The starting design is a nanobody modelled against large ribosomal subunit protein uL14. All structures and binding effects described here are computed rather than observed.

Target sequence: MAAARGRGGQVGTKAKVSLGLPVGAVMNCADNSGAKNLYTIACFGIKGHLSKLPSASIGDMILCSVKKGSPKLRKKVLQAIVIRQRRPWRRRDGVFIYFEDNAGVIANPKGEMKGSQITGPVAKECADIWPKVASNAGSVV

Starting design: QVQLQESGGGLVQAGGSLRLSCAVSGIPISKYMLYWYRQAPGKQRELVAIIITGNLTYYADSAKGRFTISRDNTKNTVYLQMDNLKPEDTAVYYCNADEVYDDYWGQGTQVTVSS

In silico complex, binder last:
């Protein structure tokens, strides 16, 4: 993941970027795996000190459980990638962007998705990091 | 031909310790999420511990502070160190390796904690 975001992270925040998804947050599941939502159990450690905080942002992997969805998926603790967040963040061109929801897709450590389709847009920051997610995206914003 | 074989279970007195092992063949454990679950008679199977990439771990509340999951990628083996055992820990313990739609489970090892 090292160079995917072009710089890596200063601690504590990517300066003014707020983490949108604390532990305990529920987000939509945007794939067609059968899960309807994802409950954030832990934020998977990635570069930058933000993995020490119990929060995640666009493009992060999380450990999650399914609270609504198919019974098979509700019996498991799974990994997911965050593809949208409500909390605004600033892009390098100075534009602030946000989505109307928080959403993730179920994926393995390699970024291979459980589903084959994604409902709604995928943030460009996520698509740049995760090619398999990008290939299943109908739109990238 | 993926096989997960648990061992190390048995009878132990309350307050004692056991170390469970899960020998894995047919897949490299370094590429999988690795789990310990347990199931007591008449109860649903429940999560005990997870180890993901490297040494990143997660524990169910009932196991925190007493159990430690670890792995040895060169031996392709997953471990569960269980300390300060309680009668409530009595269950069959299962090792699980999971990748998206591929679930691999061991046959389980019995742990019995006597008071």
């Amino acid at each position: 993941m090292a160079a995917a975001r072009g710089r890596g992270g200063q601690v504590g925040t990517k300066a003014k970027v707020s983490l949108g998804l604390p532990v305990g947050a529920v987000m939509n599941c945007a794939d067609n795996s059968g899960a309807k939502n994802l409950y954030t159990i832990a934020c998977f450690g990635i570069k930058g000190h933000l993995s020490k905080l119990p929060s995640a942002s666009i493009g992060d992997m999380i450990l999650c459980s399914v609270k609504k969805g198919s019974p098979k998926l509700r019996k498991k603790v799974l990994q997911a990638i965050v593809i949208r967040q409500r909390r605004p963040w600033r892009r390098r061109d100075g534009v602030f962007i946000y989505f109307e929801d928080n959403a993730g897709v179920i994926a393995n450590p390699k970024g291979e998705m459980k589903g084959s389709q994604i409902t709604g847009p995928v943030a460009k920051e996520c698509a740049d990091i995760w090619p398999k997610v990008a290939s299943n995206a109908g739109s990238v914003v | 031909q993926v096989q997960l074989q648990e061992s190390g279970g048995g009878l132990v007195q309350a307050g004692g310790s056991l170390r469970l092992s899960c020998a894995v063949s047919g897949i490299p454990i370094s590429k999988y999420m690795l789990y310990w679950y347990r199931q007591a008679p008449g109860k649903q199977r429940e999560l005990v511990a997870i180890i993901i990439t490297g040494n990143l771990t997660y524990y169910a509340d009932s196991a925190k502070g007493r159990f430690t999951i670890s792995r040895d990628n060169t031996k392709n083996t997953v471990y569960l160190q269980m300390d300060n055992l309680k009668p409530e820990d009595t269950a069959v313990y299962y090792c699980n390796a999971d990748e998206v739609y591929d679930d691999y489970w061991g046959q389980g090892t019995q742990v019995t904690v006597s008071s």

Residues are numbered sequentially along each chain, not by an antibody scheme. The binder's CDR2 lies on a hydrophobic patch: Ile52 and Leu56 meet target Phe44, Tyr58 covers target Ile41 and Leu63, and Ile50 touches target Leu63 and Val77. Framework Leu47 also rests on that valine, whose backbone takes a hydrogen bond from CDR1 Tyr35. Nearby, binder Met33 sits against target Gln79 and Pro109.

In CDR3, Asp98 and Asp103 form salt bridges with target Lys76. Binder Val100 lies against target Asn108 and Lys114, while binder Glu99 hydrogen-bonds to that asparagine and sits near target Glu112.

## Design 1: I52V, T53A

Once I52V and T53A are in the sequence, predicted affinity is lower than that of the starting design. Both trim CDR2 side chains, one touching target Phe44 and one without a steady partner. The variant has no reliable placement, so contacts cannot explain the drop.

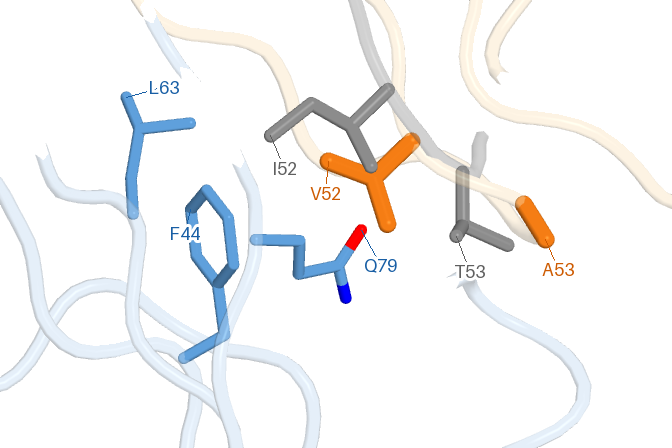
I52V and T53A near target Phe44, Leu63 and Gln79, with old side chains gray, new ones orange and target residues blue. Throughout, dashed lines are the polar contacts of just the one model drawn; the text counts only contacts that most of the models share.

## Design 2: K31D, Y58R

The modelled interaction between the target and the K31D, Y58R variant suffers. Binder Lys31 only grazes target Lys110, whereas the tyrosine covers target Ile41 and Leu63. Arginine may suit those nonpolar residues poorly, but no clear binding mode emerges to confirm it.

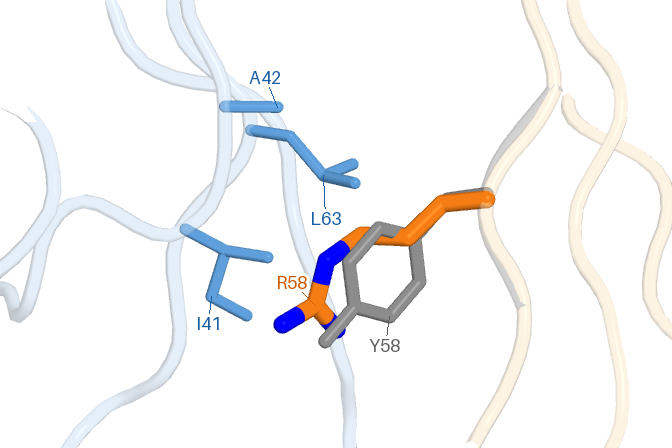
Y58R, overlaid on the earlier pose, near target Ile41, Ala42 and Leu63.

## Design 3: Y35K, Y58R

Y35K with Y58R is predicted to make a worse binder. Flexible cations replace two tyrosines, one bonded to the backbone of target Val77 and one on the hydrophobic patch. The pose is uncertain, and either mutation could be responsible.

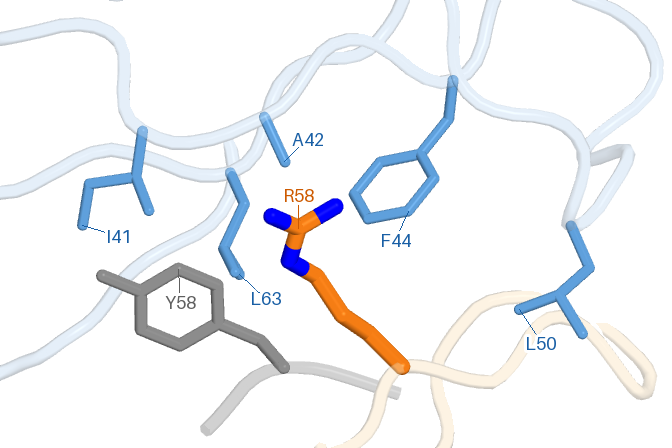
Y58R among target Ile41, Phe44, Leu50 and Leu63.

## Design 4: L56E, D103Y

Following L56E and D103Y, the complex is computed to be less stable. The first puts a charge where leucine meets target Phe44, and the second removes an acid paired with target Lys76. Both are plausible costs, though the variant's own contacts are unresolved.

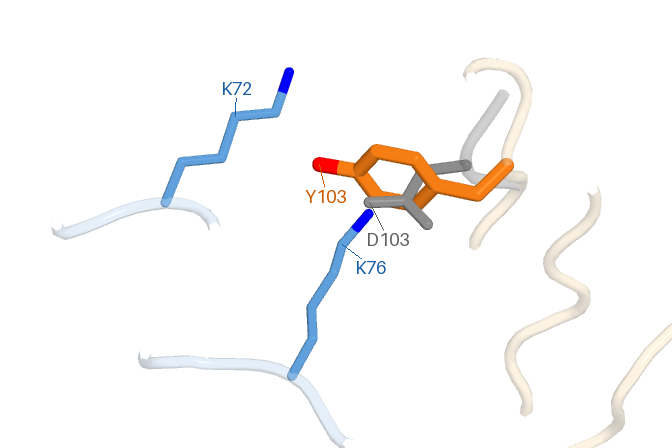
D103Y, overlaid on the earlier pose, near target Lys72 and Lys76.

## Design 5: Y35K, Y58W

With Y35K and Y58W in place, expected affinity is about unchanged. Tryptophan keeps an aromatic ring on target Ile41 and Leu63, while lysine loses the hydrogen bond to target Val77 and only brushes it.

The pose shifts: binder Met33 gains target Val77 and Leu78, binder Tyr101 bonds to the backbone of target Ser33, and binder Glu99 leaves target Asn108 and Glu112. Gains and losses may cancel. Neither mutation is kept.

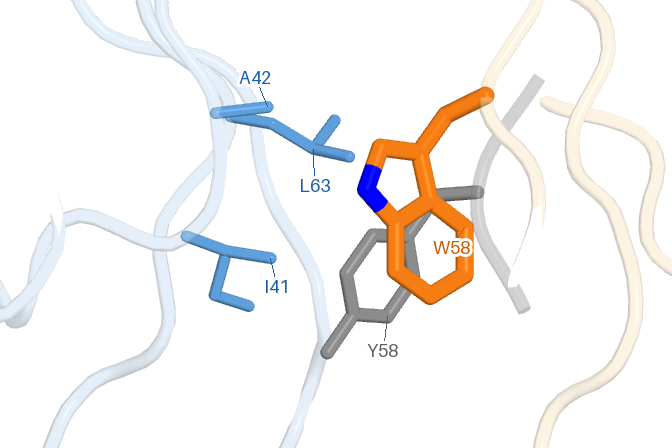
Y58W beside target Ile41, Ala42 and Leu63.

## Design 6: Y35N, Y58D

The predicted interaction weakens in the Y35N, Y58D variant, which finds no convincing pose. Asparagine may be too short to reach the backbone of target Val77, and aspartate is probably costly to bury against target Ile41 and Leu63.

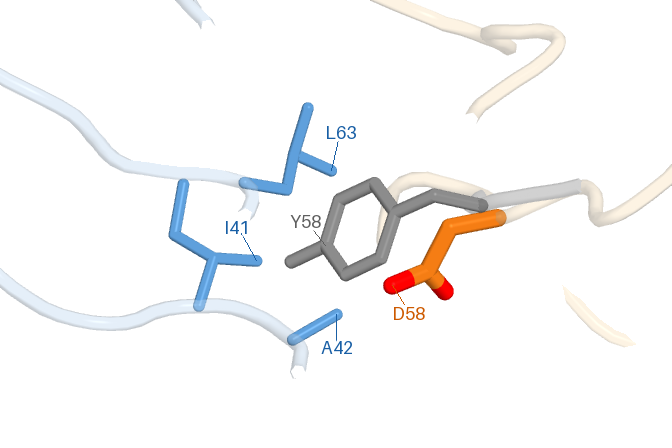
Y58D, overlaid on the earlier pose, beside target Ile41, Ala42 and Leu63.

## Design 7: Y58W, Y101D

For Y58W with Y101D, the prediction is a poorer binder. Binder Tyr101 only skims target Lys114, and the new contacts cannot be assigned. Tryptophan is tolerated in design 5, which casts suspicion on the extra acid in an already acidic CDR3 without isolating it.

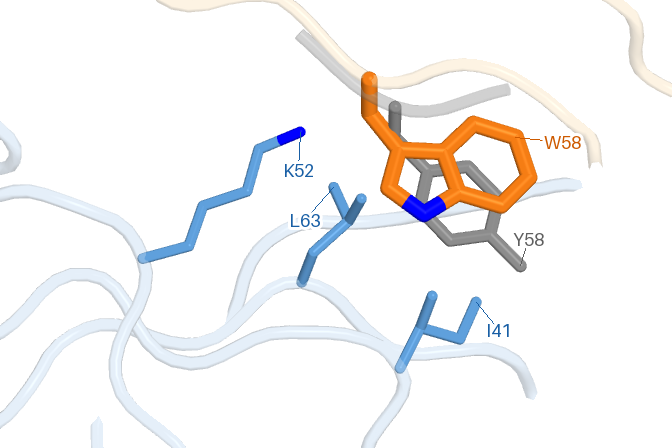
Y58W near target Ile41, Lys52 and Leu63.

## Design 8: L56F, E99N

Following L56F and E99N, the modelled complex is far more stable. Phenylalanine keeps leucine's contact with target Phe44 and extends to target Leu50, Ser51 and Lys52. Asparagine removes a negative charge near target Glu112 and holds target Asn108 through a backbone hydrogen bond.

Binder Ile52, Val100 and Tyr101 also gain contacts with target Gln79, Ala107 and Glu112, respectively. Broader packing and reduced repulsion could both contribute. This becomes the best design so far.

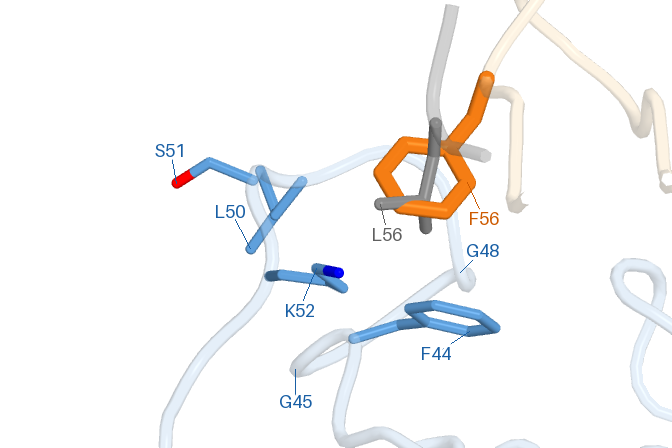
L56F among target Phe44, Leu50, Ser51 and Lys52.

## Design 9: K31D, G54F, V100L

Once K31D, G54F and V100L are added, predicted affinity is higher. Binder Asp31 settles against target Lys110, replacing a like charge with an opposite one. The longer Leu100 reaches target Ile106 and keeps the backbone hydrogen bond to target Lys114, though it no longer rests on target Glu112.

Binder Phe54, like the glycine before it, has no steady partner here, while binder Tyr35 and Asp98 close in on target Lys76. The credit cannot be divided, and all three mutations carry forward.

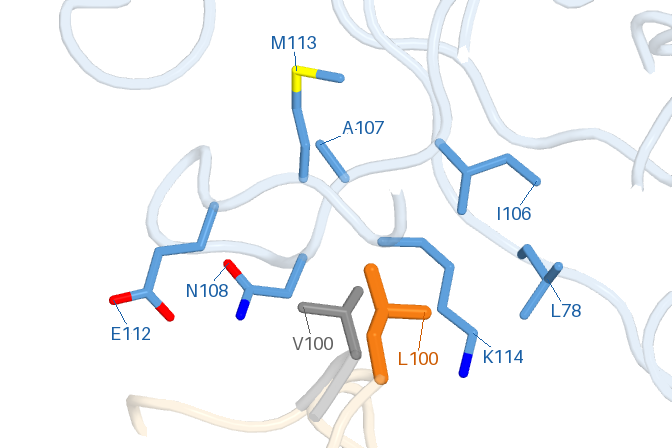
V100L among target Ile106, Ala107, Asn108 and Lys114.

## Design 10: T53I, D98E

The computed interaction suffers badly in the T53I, D98E variant, leaving no dependable pose. Isoleucine adds bulk where threonine lightly touches target Gln79 and Pro109. Glutamate keeps the charge that pairs with target Lys76 but holds it farther out. Crowding or poorer salt-bridge geometry could explain the loss.

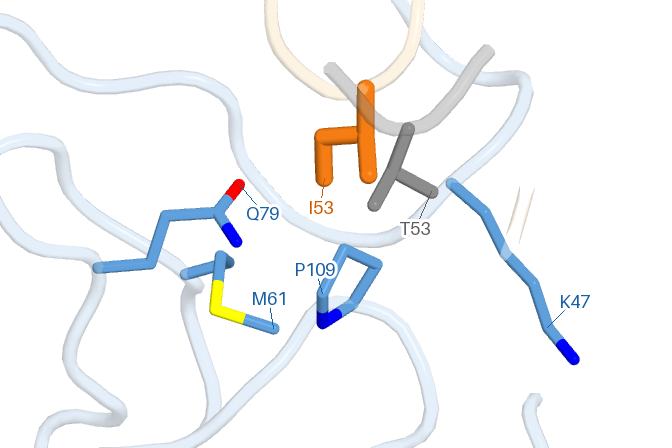
T53I near target Lys47, Met61, Gln79 and Pro109.

## Design 11: F54G, N55D

F54G with N55D is expected to bind less well than design 9. Neither old residue has a steady contact. Binder Gly54 now grazes target Gly48 and His49, and binder Asp55 grazes the same glycine. These faint contacts do not explain the result.

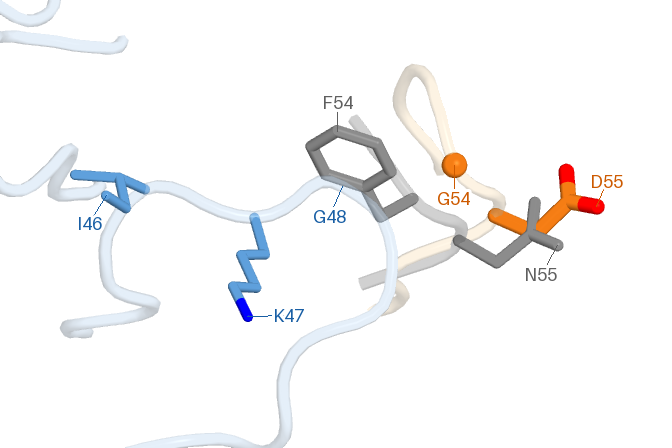
F54G and N55D near target Ile46, Lys47 and Gly48.

## Design 12: Y58V, D98N

After Y58V and D98N, the complex is predicted to be much less stable. Valine offers less surface than the ring lying on target Ile41, Ala42 and Leu63, and neutral asparagine cannot form a salt bridge with target Lys76. Either loss could matter, and the variant cannot be placed reliably.

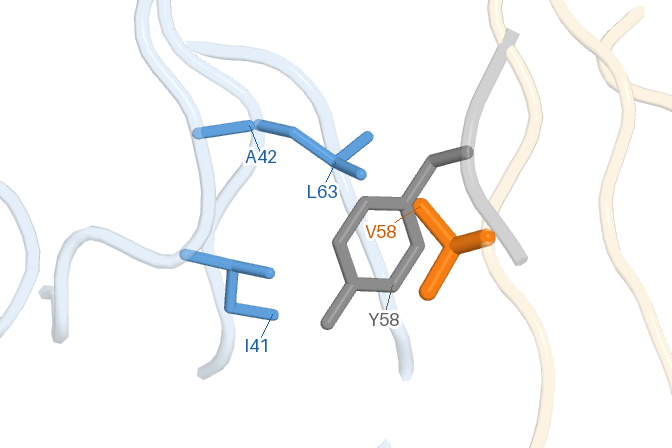
Y58V beside target Ile41, Ala42 and Leu63.

## Design 13: T53A, Y101F

With T53A and Y101F in the sequence, computed affinity rises. Alanine sits against target Pro109, which threonine only brushes, suggesting that a smaller residue allows a closer approach.

Phenylalanine gives up tyrosine's hydrogen bond to the backbone of target Met113 and touches that loop, including target Glu112, only lightly, so its contacts show no obvious gain. Both mutations join the best design so far.

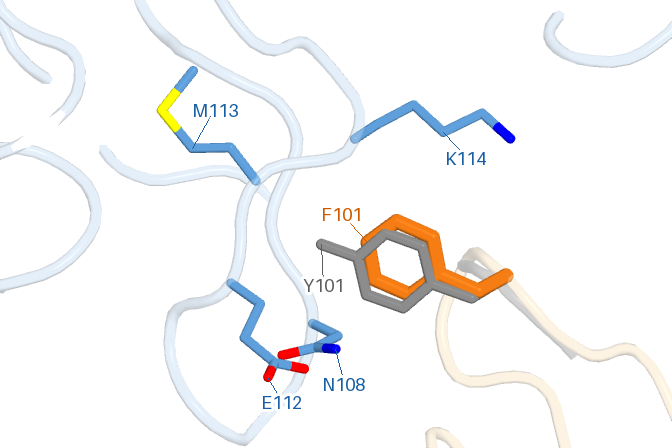
Y101F near target Asn108, Glu112, Met113 and Lys114.

## Design 14: I52V, Y58H

The modelled interaction benefits from I52V and Y58H. Valine retains isoleucine's contacts with target Phe44, Leu63 and Gln79. Histidine keeps a flat ring on target Ile41 and Leu63 but leaves target Ala42, which binder Phe56 picks up.

The smaller side chains may let CDR2 fit more snugly, and both are kept. I52V and T53A, unfavorable together in design 1, are now both present, so their effect appears to depend on the surrounding sequence.

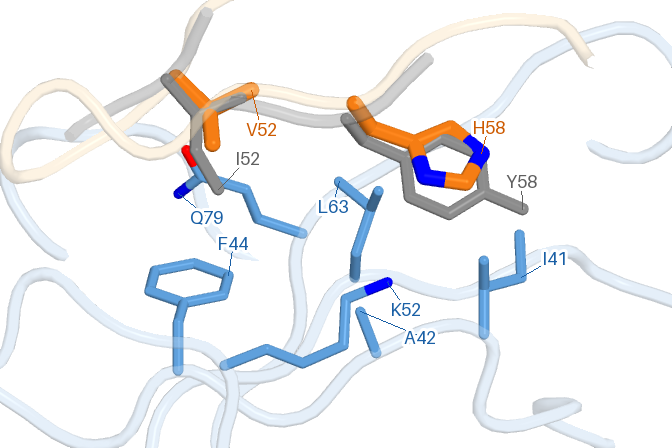
Y58H and I52V among target Ile41, Ala42, Phe44, Leu63 and Gln79.

## Design 15: N99L, L100E

N99L with L100E is predicted to make a far worse binder, with no well-defined pose. Glutamate brings a charge to the spot where leucine meets nonpolar target Ile106 and Ala107. The other mutation puts a hydrophobic side chain beside polar target Asn108. Both may be mismatches.

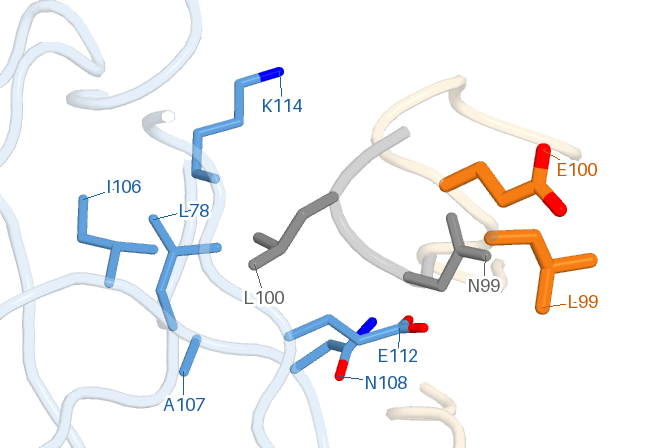
L100E and N99L, overlaid on the earlier pose, near target Ile106, Ala107, Asn108 and Glu112.

## Design 16: V52Y, N99M

Following V52Y and N99M, the computed complex is much less stable. Tyrosine may be too large for valine's place among target Phe44, Leu63 and Gln79, and methionine may fit poorly beside target Asn108. Without a trustworthy pose, both explanations remain inferences.

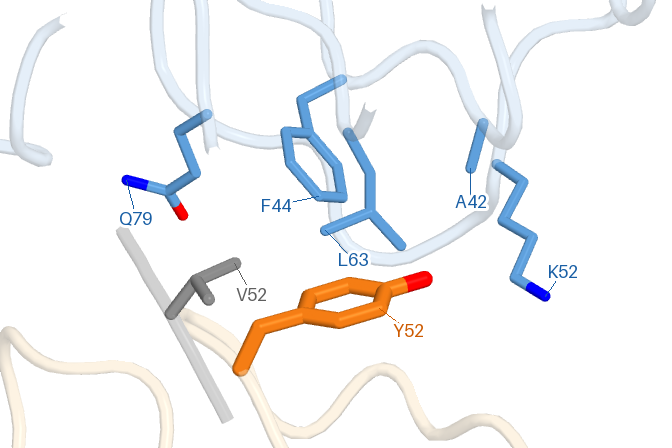
V52Y among target Phe44, Leu63 and Gln79.

## The best design and what the target favors

Design 14 is the best overall and is predicted to bind far better than the start, with a confidently modelled interface. It carries K31D, I52V, T53A, G54F, L56F, Y58H, E99N, V100L and Y101F.

Final design: QVQLQESGGGLVQAGGSLRLSCAVSGIPISDYMLYWYRQAPGKQRELVAIIVAFNFTHYADSAKGRFTISRDNTKNTVYLQMDNLKPEDTAVYYCNADNLFDDYWGQGTQVTVSS

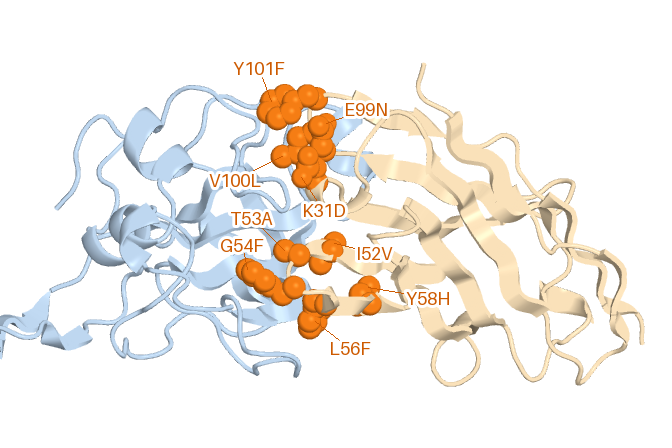
The final complex, with the target pale blue, the binder pale orange and side chains that differ from the start as orange spheres.

On the patch formed by target Ile41, Phe44 and Leu63, the predictions favor rings at binder positions 56 and 58, with aliphatic residues at 50 and 52. A small residue at binder position 53 fits against target Gln79 and Pro109, alongside binder Met33. In the final model, binder Phe54 also rests on target Phe44, Ile46 and Lys47.

Around target Lys76, they favor keeping binder Asp98 and Asp103, supported by Asn96 and by Tyr35, which also bonds to the backbone of target Val77. Along the target stretch from Ile106 to Lys114, they favor a neutral polar residue at binder position 99, leucine at 100, a ring at 101 and an acid at 31.

The mutations to avoid are those that put charge at binder positions 56, 58 or 100, add bulk at 52 or 53, make 99 hydrophobic, or replace Asp98 or Asp103. Every design changes several residues at once, so these preferences are best read as a combination.